Student: What surface of the target does this binder cover?

Tutor: It covers a patch of strands and neighboring turns, rich in aromatic side chains, on an MmcQ/YjbR family DNA-binding protein from Nonomuraea. All structures and outcomes here are predicted, not measured, and real binding may differ.

Student: The target sequence is: MGVSVEEFMAIVLRLPEVSQHESAGYVGFKVRGKGFGYLWEETETVGLKATVEEQLALVAERPEVFEVQFTAGRFGWVVVRLAGIEADELAEMVTEAWSLSAPKRLIESTL

The starting minibinder, 80 residues long, is: QTVEEFIREVARAVRGFPTKREALIETARRSRRYLKRQGVPKAAYGETLLRFIGRVAEALGVEVEDEDEVMAAQDRVIAE

Predicted complex (target, then binder):
């Protein structure tokens, strides 16, 4: 149970055209210049782009794993506690986050 | 001071700022000091600070259009 930082990195970096950037305290992930994910290694949490509807549903059902981070435009960002999530579920969430930022042609050729 | 009182106080304080960017940066500064006063360990600042900036933006009625706006405010304050 739970996903390591190393395992999260493998999940996110296998998606096409993902770039990473580092700053003090986090690693950020973009596809074609648009962000979709952030990693805070020291707390073993990730922030993922989602729809507002999915953000609220995840937090309501499993608040020990998911928290609201903030809302930006039509998107609701979700904090995910890596220790509380299964790898398959995290991979699905990461793929969805990526798809919310990736251009349609890239999504179609990948999924 | 409660988190709710703090959020409202910051929103009022930065409402007259000339740009959204400047308001978010000052929000990040004040939130960092508040978290420090509350005894939050420095290792936990990252995601917590983002949540505070987001909550102040909501209280201001400021539309955050892209997450980069919040990340930029945090990065600026950490660089200080």
């Amino acid at each position: 149970m739970g996903v390591s930082v190393e395992e999260f990195m493998a999940i996110v970096l296998r998606l096409p055209e993902v770039s990473q950037h580092e700053s003090a305290g986090y690693v950020g992930f973009k596809v074609r210049g648009k962000g979709f994910g952030y990693l805070w290694e020291e707390t073993e949490t990730v922030g993922l782009k989602a729809t507002v509807e999915e953000q609220l549903a995840l937090v309501a059902e499993r608040p020990e794993v998911f928290e609201v981070q903030f809302t930006a435009g039509r998107f609701g960002w979700v904090v995910v506690r890596l220790a509380g999530i299964e790898a398959d579920e995290l991979a699905e969430m990461v793929t969805e986050a990526w798809s919310l930022s990736a251009p349609k042609r890239l999504i179609e050729s990948t999924l | 001071q409660t988190v709710e009182e703090f959020i409202r106080e910051v929103a009022r304080a930065v409402r007259g700022f000339p740009t959204k960017r400047e308001a978010l940066i000052e929000t990040a500064r004040r939130s960092r000091r508040y978290l420090k006063r509350q005894g939050v360990p420095k290792a936990a600042y990252g995601e917590t600070l983002l949540r505070f900036i987001g909550r102040v933006a909501e209280a201001l009625g400021v539309e955050v259009e892209d997450e980069d706006e919040v990340m930029a405010a945090q990065d600026r304050v950490i660089a200080e």

What happens with tyrosine in place of the binder's Glu67?

Tutor: This helix 4 glutamate hydrogen-bonds to target Tyr38 and rests against that ring, Phe70 and Trp77. The substitution is a large predicted loss. Tyrosine still touches those rings but bonds to target Gln69 instead, suggesting that the Tyr38 bond matters.

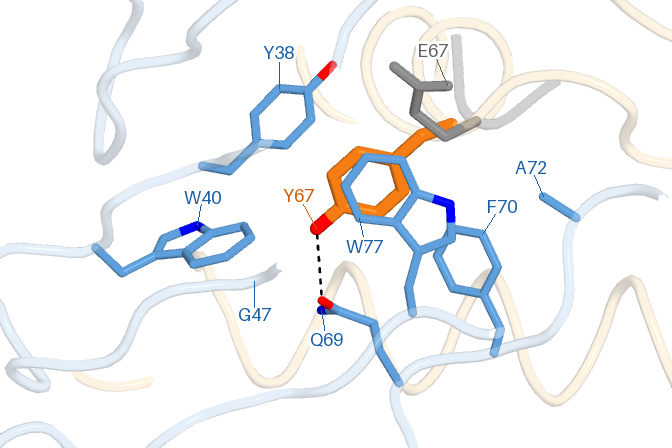
Tyrosine (orange) in place of binder Glu67 (gray), with target residues including Tyr38, Gln69 and Phe70 in blue. Dashes in these pictures mark polar contacts in a single prediction; a bond that most other predictions lack is treated as absent in the text.

Student: And alanine in place of Glu47, with lysine in place of Arg51?

Tutor: Both sit in helix 3. Glu47 touches target Trp40 and Val79 and bonds to Thr45, while Arg51 touches target Gln69 and forms a salt bridge with the target's own Glu67. The pair comes out ahead in the prediction and becomes the current lead. Alanine keeps the Trp40 contact and lysine the salt bridge. Smaller side chains may fit more easily, though neither substitution is isolated.

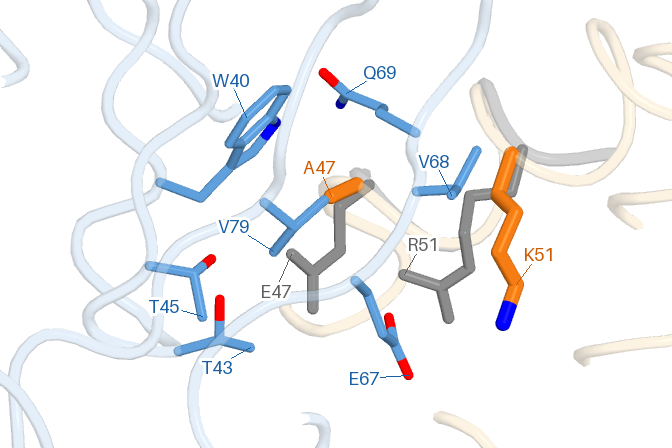
Alanine in place of Glu47 and lysine in place of Arg51, with target Trp40, Thr45 and Glu67.

Student: What about glutamate in place of Ala44 and serine in place of Glu67?

Tutor: Ala44, in helix 3, only grazes target Thr43, and binder Glu67 holds its aromatic site. The prediction is essentially unchanged, so the current lead stays. Glu44 remains peripheral, while serine preserves the Tyr38 bond and ring contacts, so a charge seems unnecessary there.

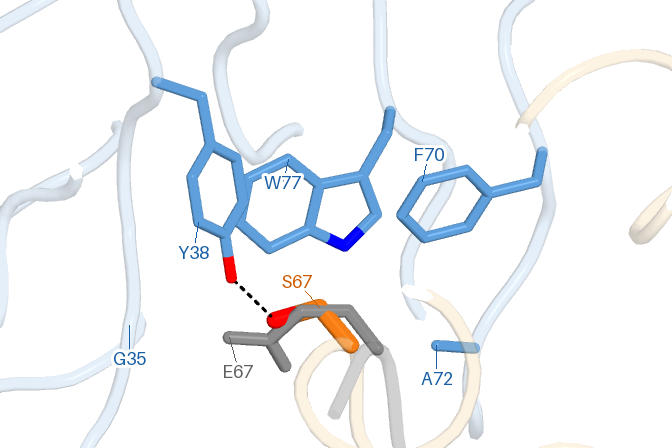
Serine in place of binder Glu67, with target Tyr38, Phe70 and Trp77.

Student: How does histidine in place of Tyr45 fare?

Tutor: This helix 3 tyrosine has no lasting contact with the target. Histidine is favored by the calculation and joins the current lead. It makes no lasting contact either. Binder Gln74 gains a hydrogen bond to the backbone of target Ala24, so the benefit may be indirect.

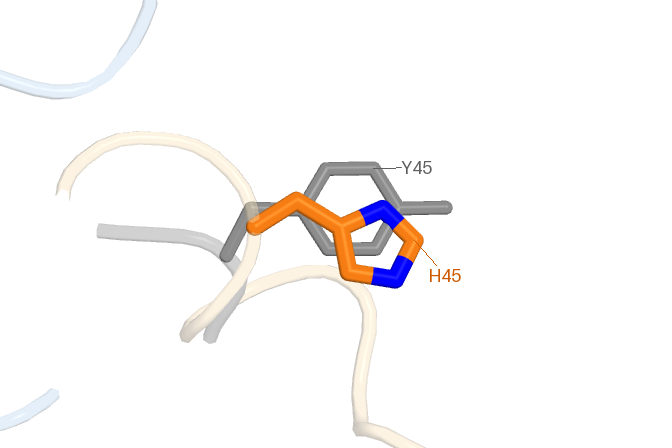
Histidine in place of Tyr45, with no target residue near enough to show.

Student: Alanine in place of Gly46, with lysine in place of Glu67?

Tutor: Gly46, in helix 3, brushes target Trp40. Binder Glu67 now bonds to the backbone of target Gly35 as well as to Tyr38. The calculation strongly disfavors the pair, and cannot place the binder reliably. A long, positive side chain may suit the aromatic site badly, but either substitution could be responsible.

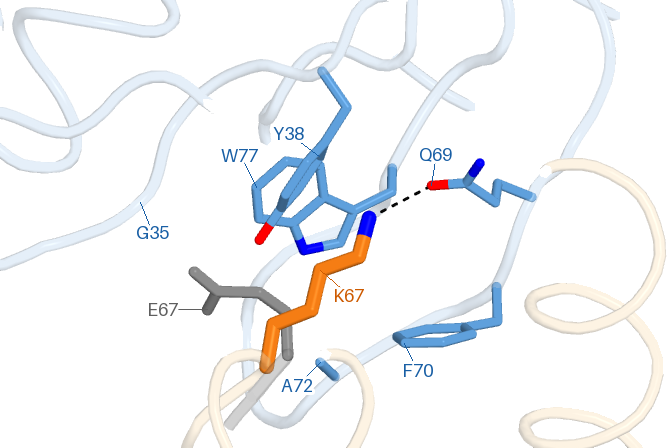
Lysine in place of binder Glu67, with target Gly35, Tyr38 and Trp77.

Student: What of lysine in place of Gln74 and glutamate in place of Asp75?

Tutor: From helix 4, Gln74 bonds to target Ala24, and Asp75 to target Ser23 and Tyr26. This is a far poorer predicted binder. Glutamate keeps the aspartate's bonds, but lysine loses the glutamine's. Binder Glu67 also leaves target Tyr38, and binder Ile78 leaves target Ala24, as though the whole helix sits less well.

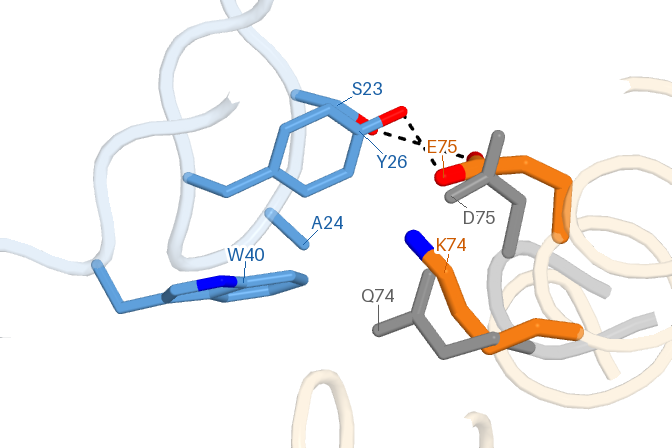
Lysine in place of Gln74 and glutamate in place of Asp75, with target Ser23, Ala24 and Tyr26.

Student: And glutamate in place of Ala47, with alanine in place of Ile53?

Tutor: Ala47 lies against target Trp40, while Ile53, also in helix 3, has no regular target partner. The trial falls far behind in the prediction, with no dependable placement. Since the starting design accommodates Glu47, trimming Ile53 may weaken the binder's own packing, but that is not tested alone.

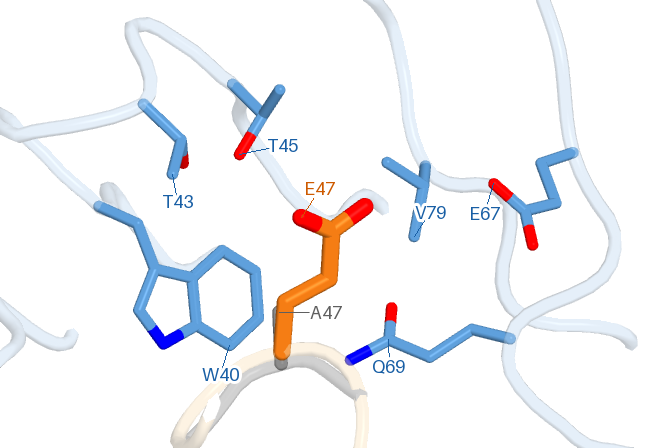
Glutamate in place of Ala47, with target Trp40, Thr45 and Val79.

Student: What follows from serine in place of Lys51 and tyrosine in place of Glu65?

Tutor: Lys51 pairs with target Glu67 and touches Gln69. Glu65, in the loop before helix 4, skims target Ala72 and Gly73. The predicted loss is large. Both new residues hardly reach the target, the salt bridge disappears, and binder Val64 loses its packing against target Ala72 and its backbone bond to Gly73. Both losses plausibly contribute.

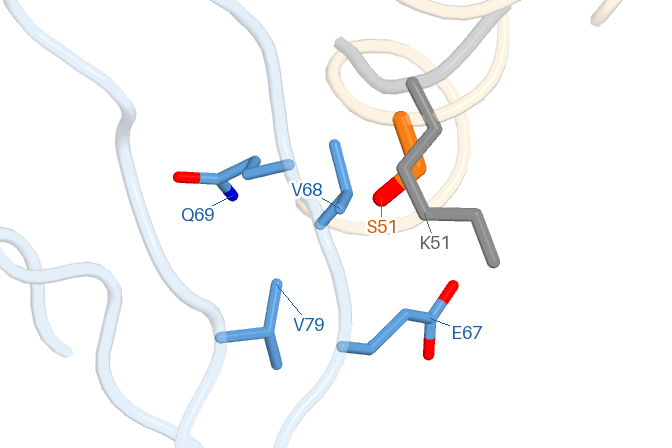
Serine in place of Lys51, with target Glu67, Val68 and Gln69.

Student: And serine in place of Lys51 alone?

Tutor: The same lysine contacts are at stake. Serine comes out behind in the prediction, though less severely. The salt bridge goes, as does binder Gln74's bond to target Ala24. This suggests that lysine is useful and that Tyr65 adds harm in the paired trial.

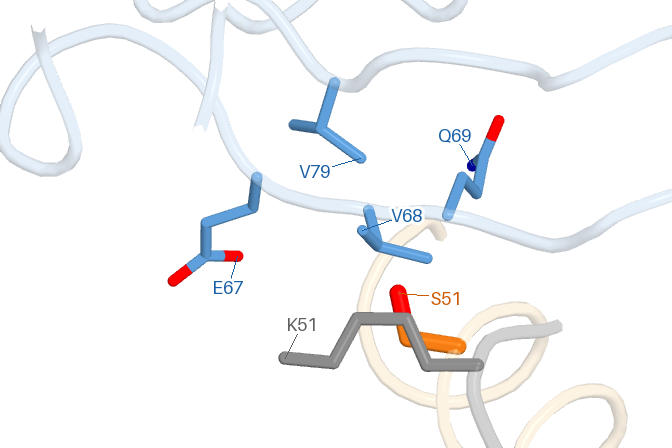
Serine in place of Lys51, beside target Glu67, Gln69 and Val79.

Student: How about methionine in place of Val64, tyrosine in place of Glu65, aspartate in place of Met71 and glutamate in place of Asp75?

Tutor: Val64 and Glu65 face target Ala72 and Gly73. In helix 4, Met71 rests on target Tyr26 and Tyr38, and Asp75 bonds to target Ser23 and Tyr26. The set is heavily disfavored by the calculation, and its position on the target is uncertain. Burying a charge against the tyrosines could be costly, but the blame cannot be assigned.

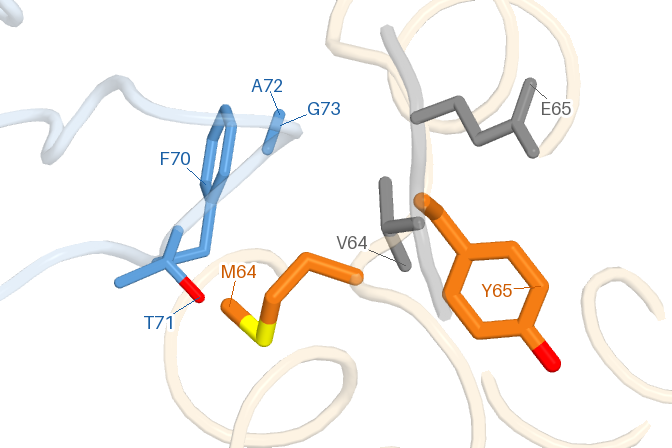
Methionine in place of Val64 and tyrosine in place of Glu65, overlaid on the earlier design's pose beside target Ala72 and Gly73.

Student: What about glutamine in place of Gly46, leucine in place of Lys51, isoleucine in place of Val64 and glutamate in place of Asp75?

Tutor: The old residues meet target Trp40 (lightly), Glu67, the Ala72 loop and the Ser23–Tyr26 pair, respectively. The result is a much poorer predicted binder. Glutamine reaches target Ala24 and Gly25, and isoleucine keeps the loop contacts. However, leucine cannot form the salt bridge, glutamate keeps its bonds but stops packing against Tyr26, and binder Gln74 and Ile78 release Ala24. The new contacts apparently fail to compensate.

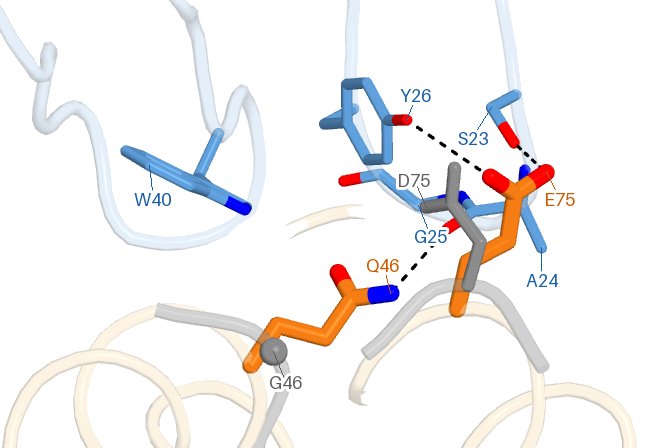
Glutamine in place of Gly46 and glutamate in place of Asp75, with target Ala24, Gly25 and Tyr26.

Student: And leucine in place of each of Lys51, Glu65 and Gln74, with aspartate in place of Glu67?

Tutor: The first three meet target Glu67, the Ala72 loop (lightly) and Ala24, while binder Glu67 bonds to target Gly35 and Tyr38. This is a predicted loss. Leu74 settles against target Tyr26 and Trp40, Leu65 stays marginal, and binder Asp68 gains a salt bridge to target Lys30. Leu51 offers packing without charge pairing, and aspartate bonds to Tyr38 but not Gly35. The lost polar contacts may outweigh the gains.

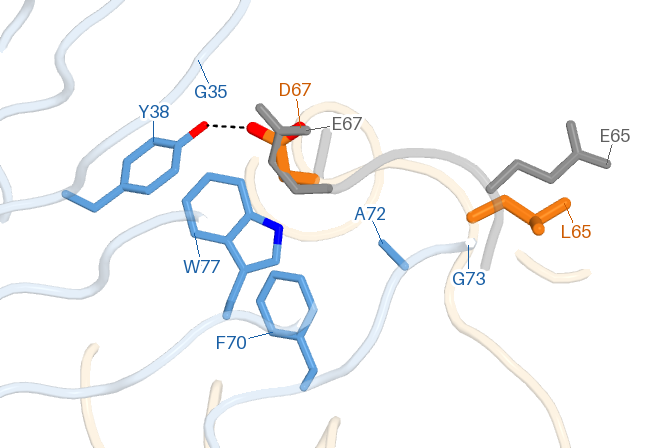
Aspartate in place of binder Glu67 and leucine in place of Glu65, with target Tyr38, Phe70 and Gly73.

Student: What does methionine in place of Phe17 do?

Tutor: This loop residue makes no persistent target contact. The prediction stays about level, and the current lead is kept. Methionine does not engage the target either, which probably explains it.

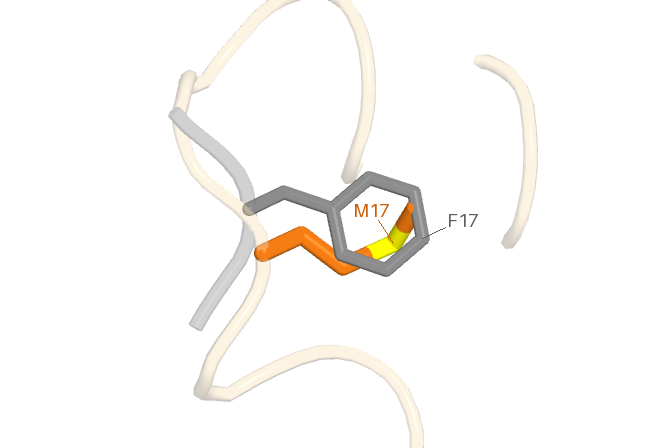
Methionine in place of Phe17, with no target residue close enough to draw.

Student: Tryptophan in place of Ala47, with tyrosine in place of Gln74?

Tutor: Ala47 touches target Trp40, and Gln74 bonds to target Ala24. The calculation finds little difference, so neither substitution is carried forward. Tryptophan adds contacts with target Thr45, Glu67 and Val79. Tyrosine keeps the Ala24 bond and adds target Tyr26 and Trp40, while binder Lys51 leaves target Gln69. Large rings seem to fit, but extra contact brings no predicted gain.

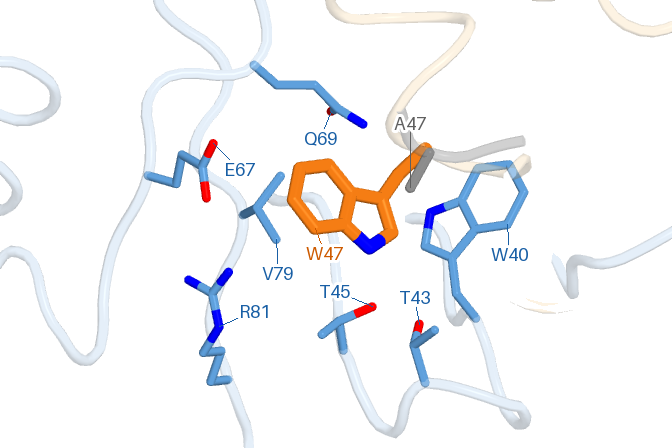
Tryptophan in place of Ala47, with target Trp40, Thr45, Glu67 and Val79.

Student: How about isoleucine in place of Leu50 and glycine in place of Glu67?

Tutor: Leu50, in helix 3, nestles against target Trp40, Gln69 and Phe70, and binder Glu67 against target Tyr38, Phe70 and Trp77. The pair comes out far behind in the prediction. Isoleucine misses Trp40, and glycine has only a backbone bond to target Gly35. The binder's loop trades contacts, losing Val64's backbone bond while Glu63 pairs with target Arg74. Lost aromatic packing is a likely cause.

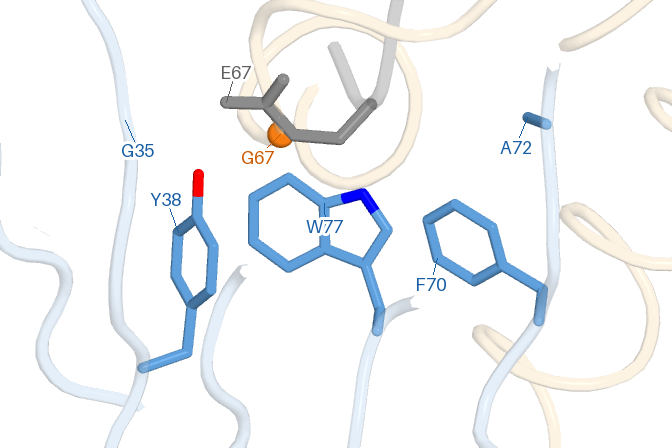
Glycine in place of binder Glu67, with target Gly35, Tyr38 and Trp77.

Student: And leucine in place of Ala44, valine in place of Leu50, tyrosine in place of Glu67 and alanine in place of Asp75?

Tutor: Ala44 grazes target Thr43, Leu50 and binder Glu67 sit among the aromatic rings, and Asp75 bonds to target Ser23 and Tyr26. The predicted loss is large, and no trustworthy arrangement emerges. Tyr67 is already disfavored alone in the starting design, and alanine cannot make aspartate's side-chain bonds, so several causes are plausible.

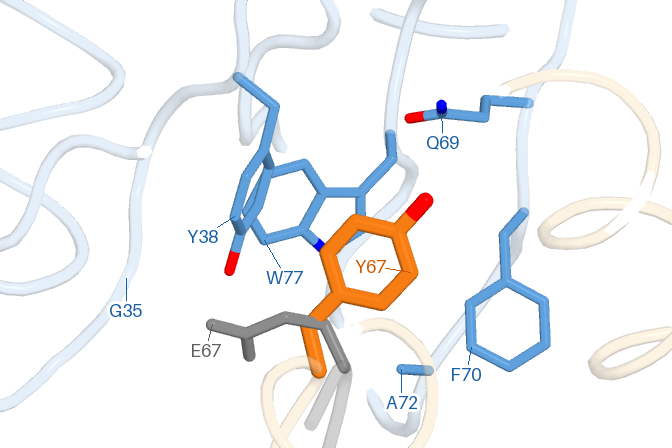
Tyrosine in place of binder Glu67, with target Tyr38, Gln69 and Trp77.

Student: What about glutamine in place of Ala23, serine in place of Thr27, proline in place of Leu50 and methionine in place of Ile78?

Tutor: Ala23 and Thr27, in helix 2, lack stable target contacts. Leu50 touches target Trp40, Gln69 and Phe70, and Ile78 touches target Ala24. The set is favored by the calculation and becomes the current lead. Proline keeps leucine's partners, methionine only brushes Ala24, and the helix 2 pair stays uninvolved. Binder Gly46 and Glu65 gain backbone hydrogen bonds to target Trp40 and Gly73, respectively, and binder Ala47 reaches target Thr43. Binder Lys51 leaves Gln69, and Gln74 loses its Ala24 bond. Proline may reshape helix 3 for a closer fit, but no single substitution can take the credit.

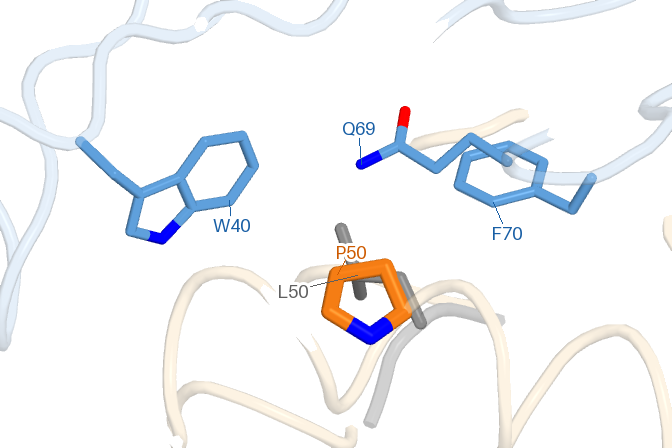
Proline in place of Leu50, with target Trp40, Gln69 and Phe70.

Student: Which design is best overall?

Tutor: That one, a far better predicted binder than the start, with a confidently modelled interface. It carries Gln23, Ser27, His45, Ala47, Pro50, Lys51 and Met78.

Its sequence is: QTVEEFIREVARAVRGFPTKREQLIESARRSRRYLKRQGVPKAAHGATLPKFIGRVAEALGVEVEDEDEVMAAQDRVMAE

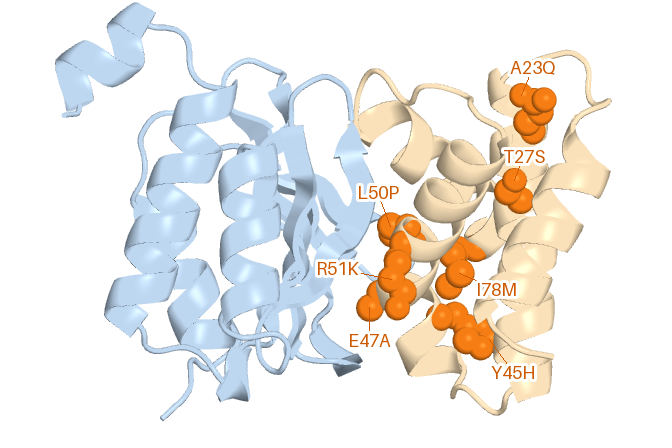
The final complex, with the target pale blue, the binder pale orange and side chains that differ from the start as orange spheres.

Student: So what does this target want from a binder?

Tutor: The predictions favor compact helix 3 residues, Gly46, Ala47 and Pro50, against target Trp40, with Lys51 pairing with target Glu67. In the binder's loop, Val64 covers target Ala72, and the backbone bonds to target Gly73. Helix 4 supplies hydrophobic Val70 for target Phe70 and Met71 for target Tyr26, Tyr38 and Trp40. It also supplies hydrogen bonds, from Asp75 to target Ser23 and Tyr26, and from glutamate, or apparently serine, at binder position 67 to target Tyr38.

The predictions argue most clearly against tyrosine at binder position 67 and serine at 51. Lysine or glycine at 67, tyrosine at 65, valine or isoleucine at 50 and glutamate at 75 appear only in disfavored combinations, so they deserve caution. Preserving the polar anchors around a closely fitted aromatic patch seems to count for more than adding bulk.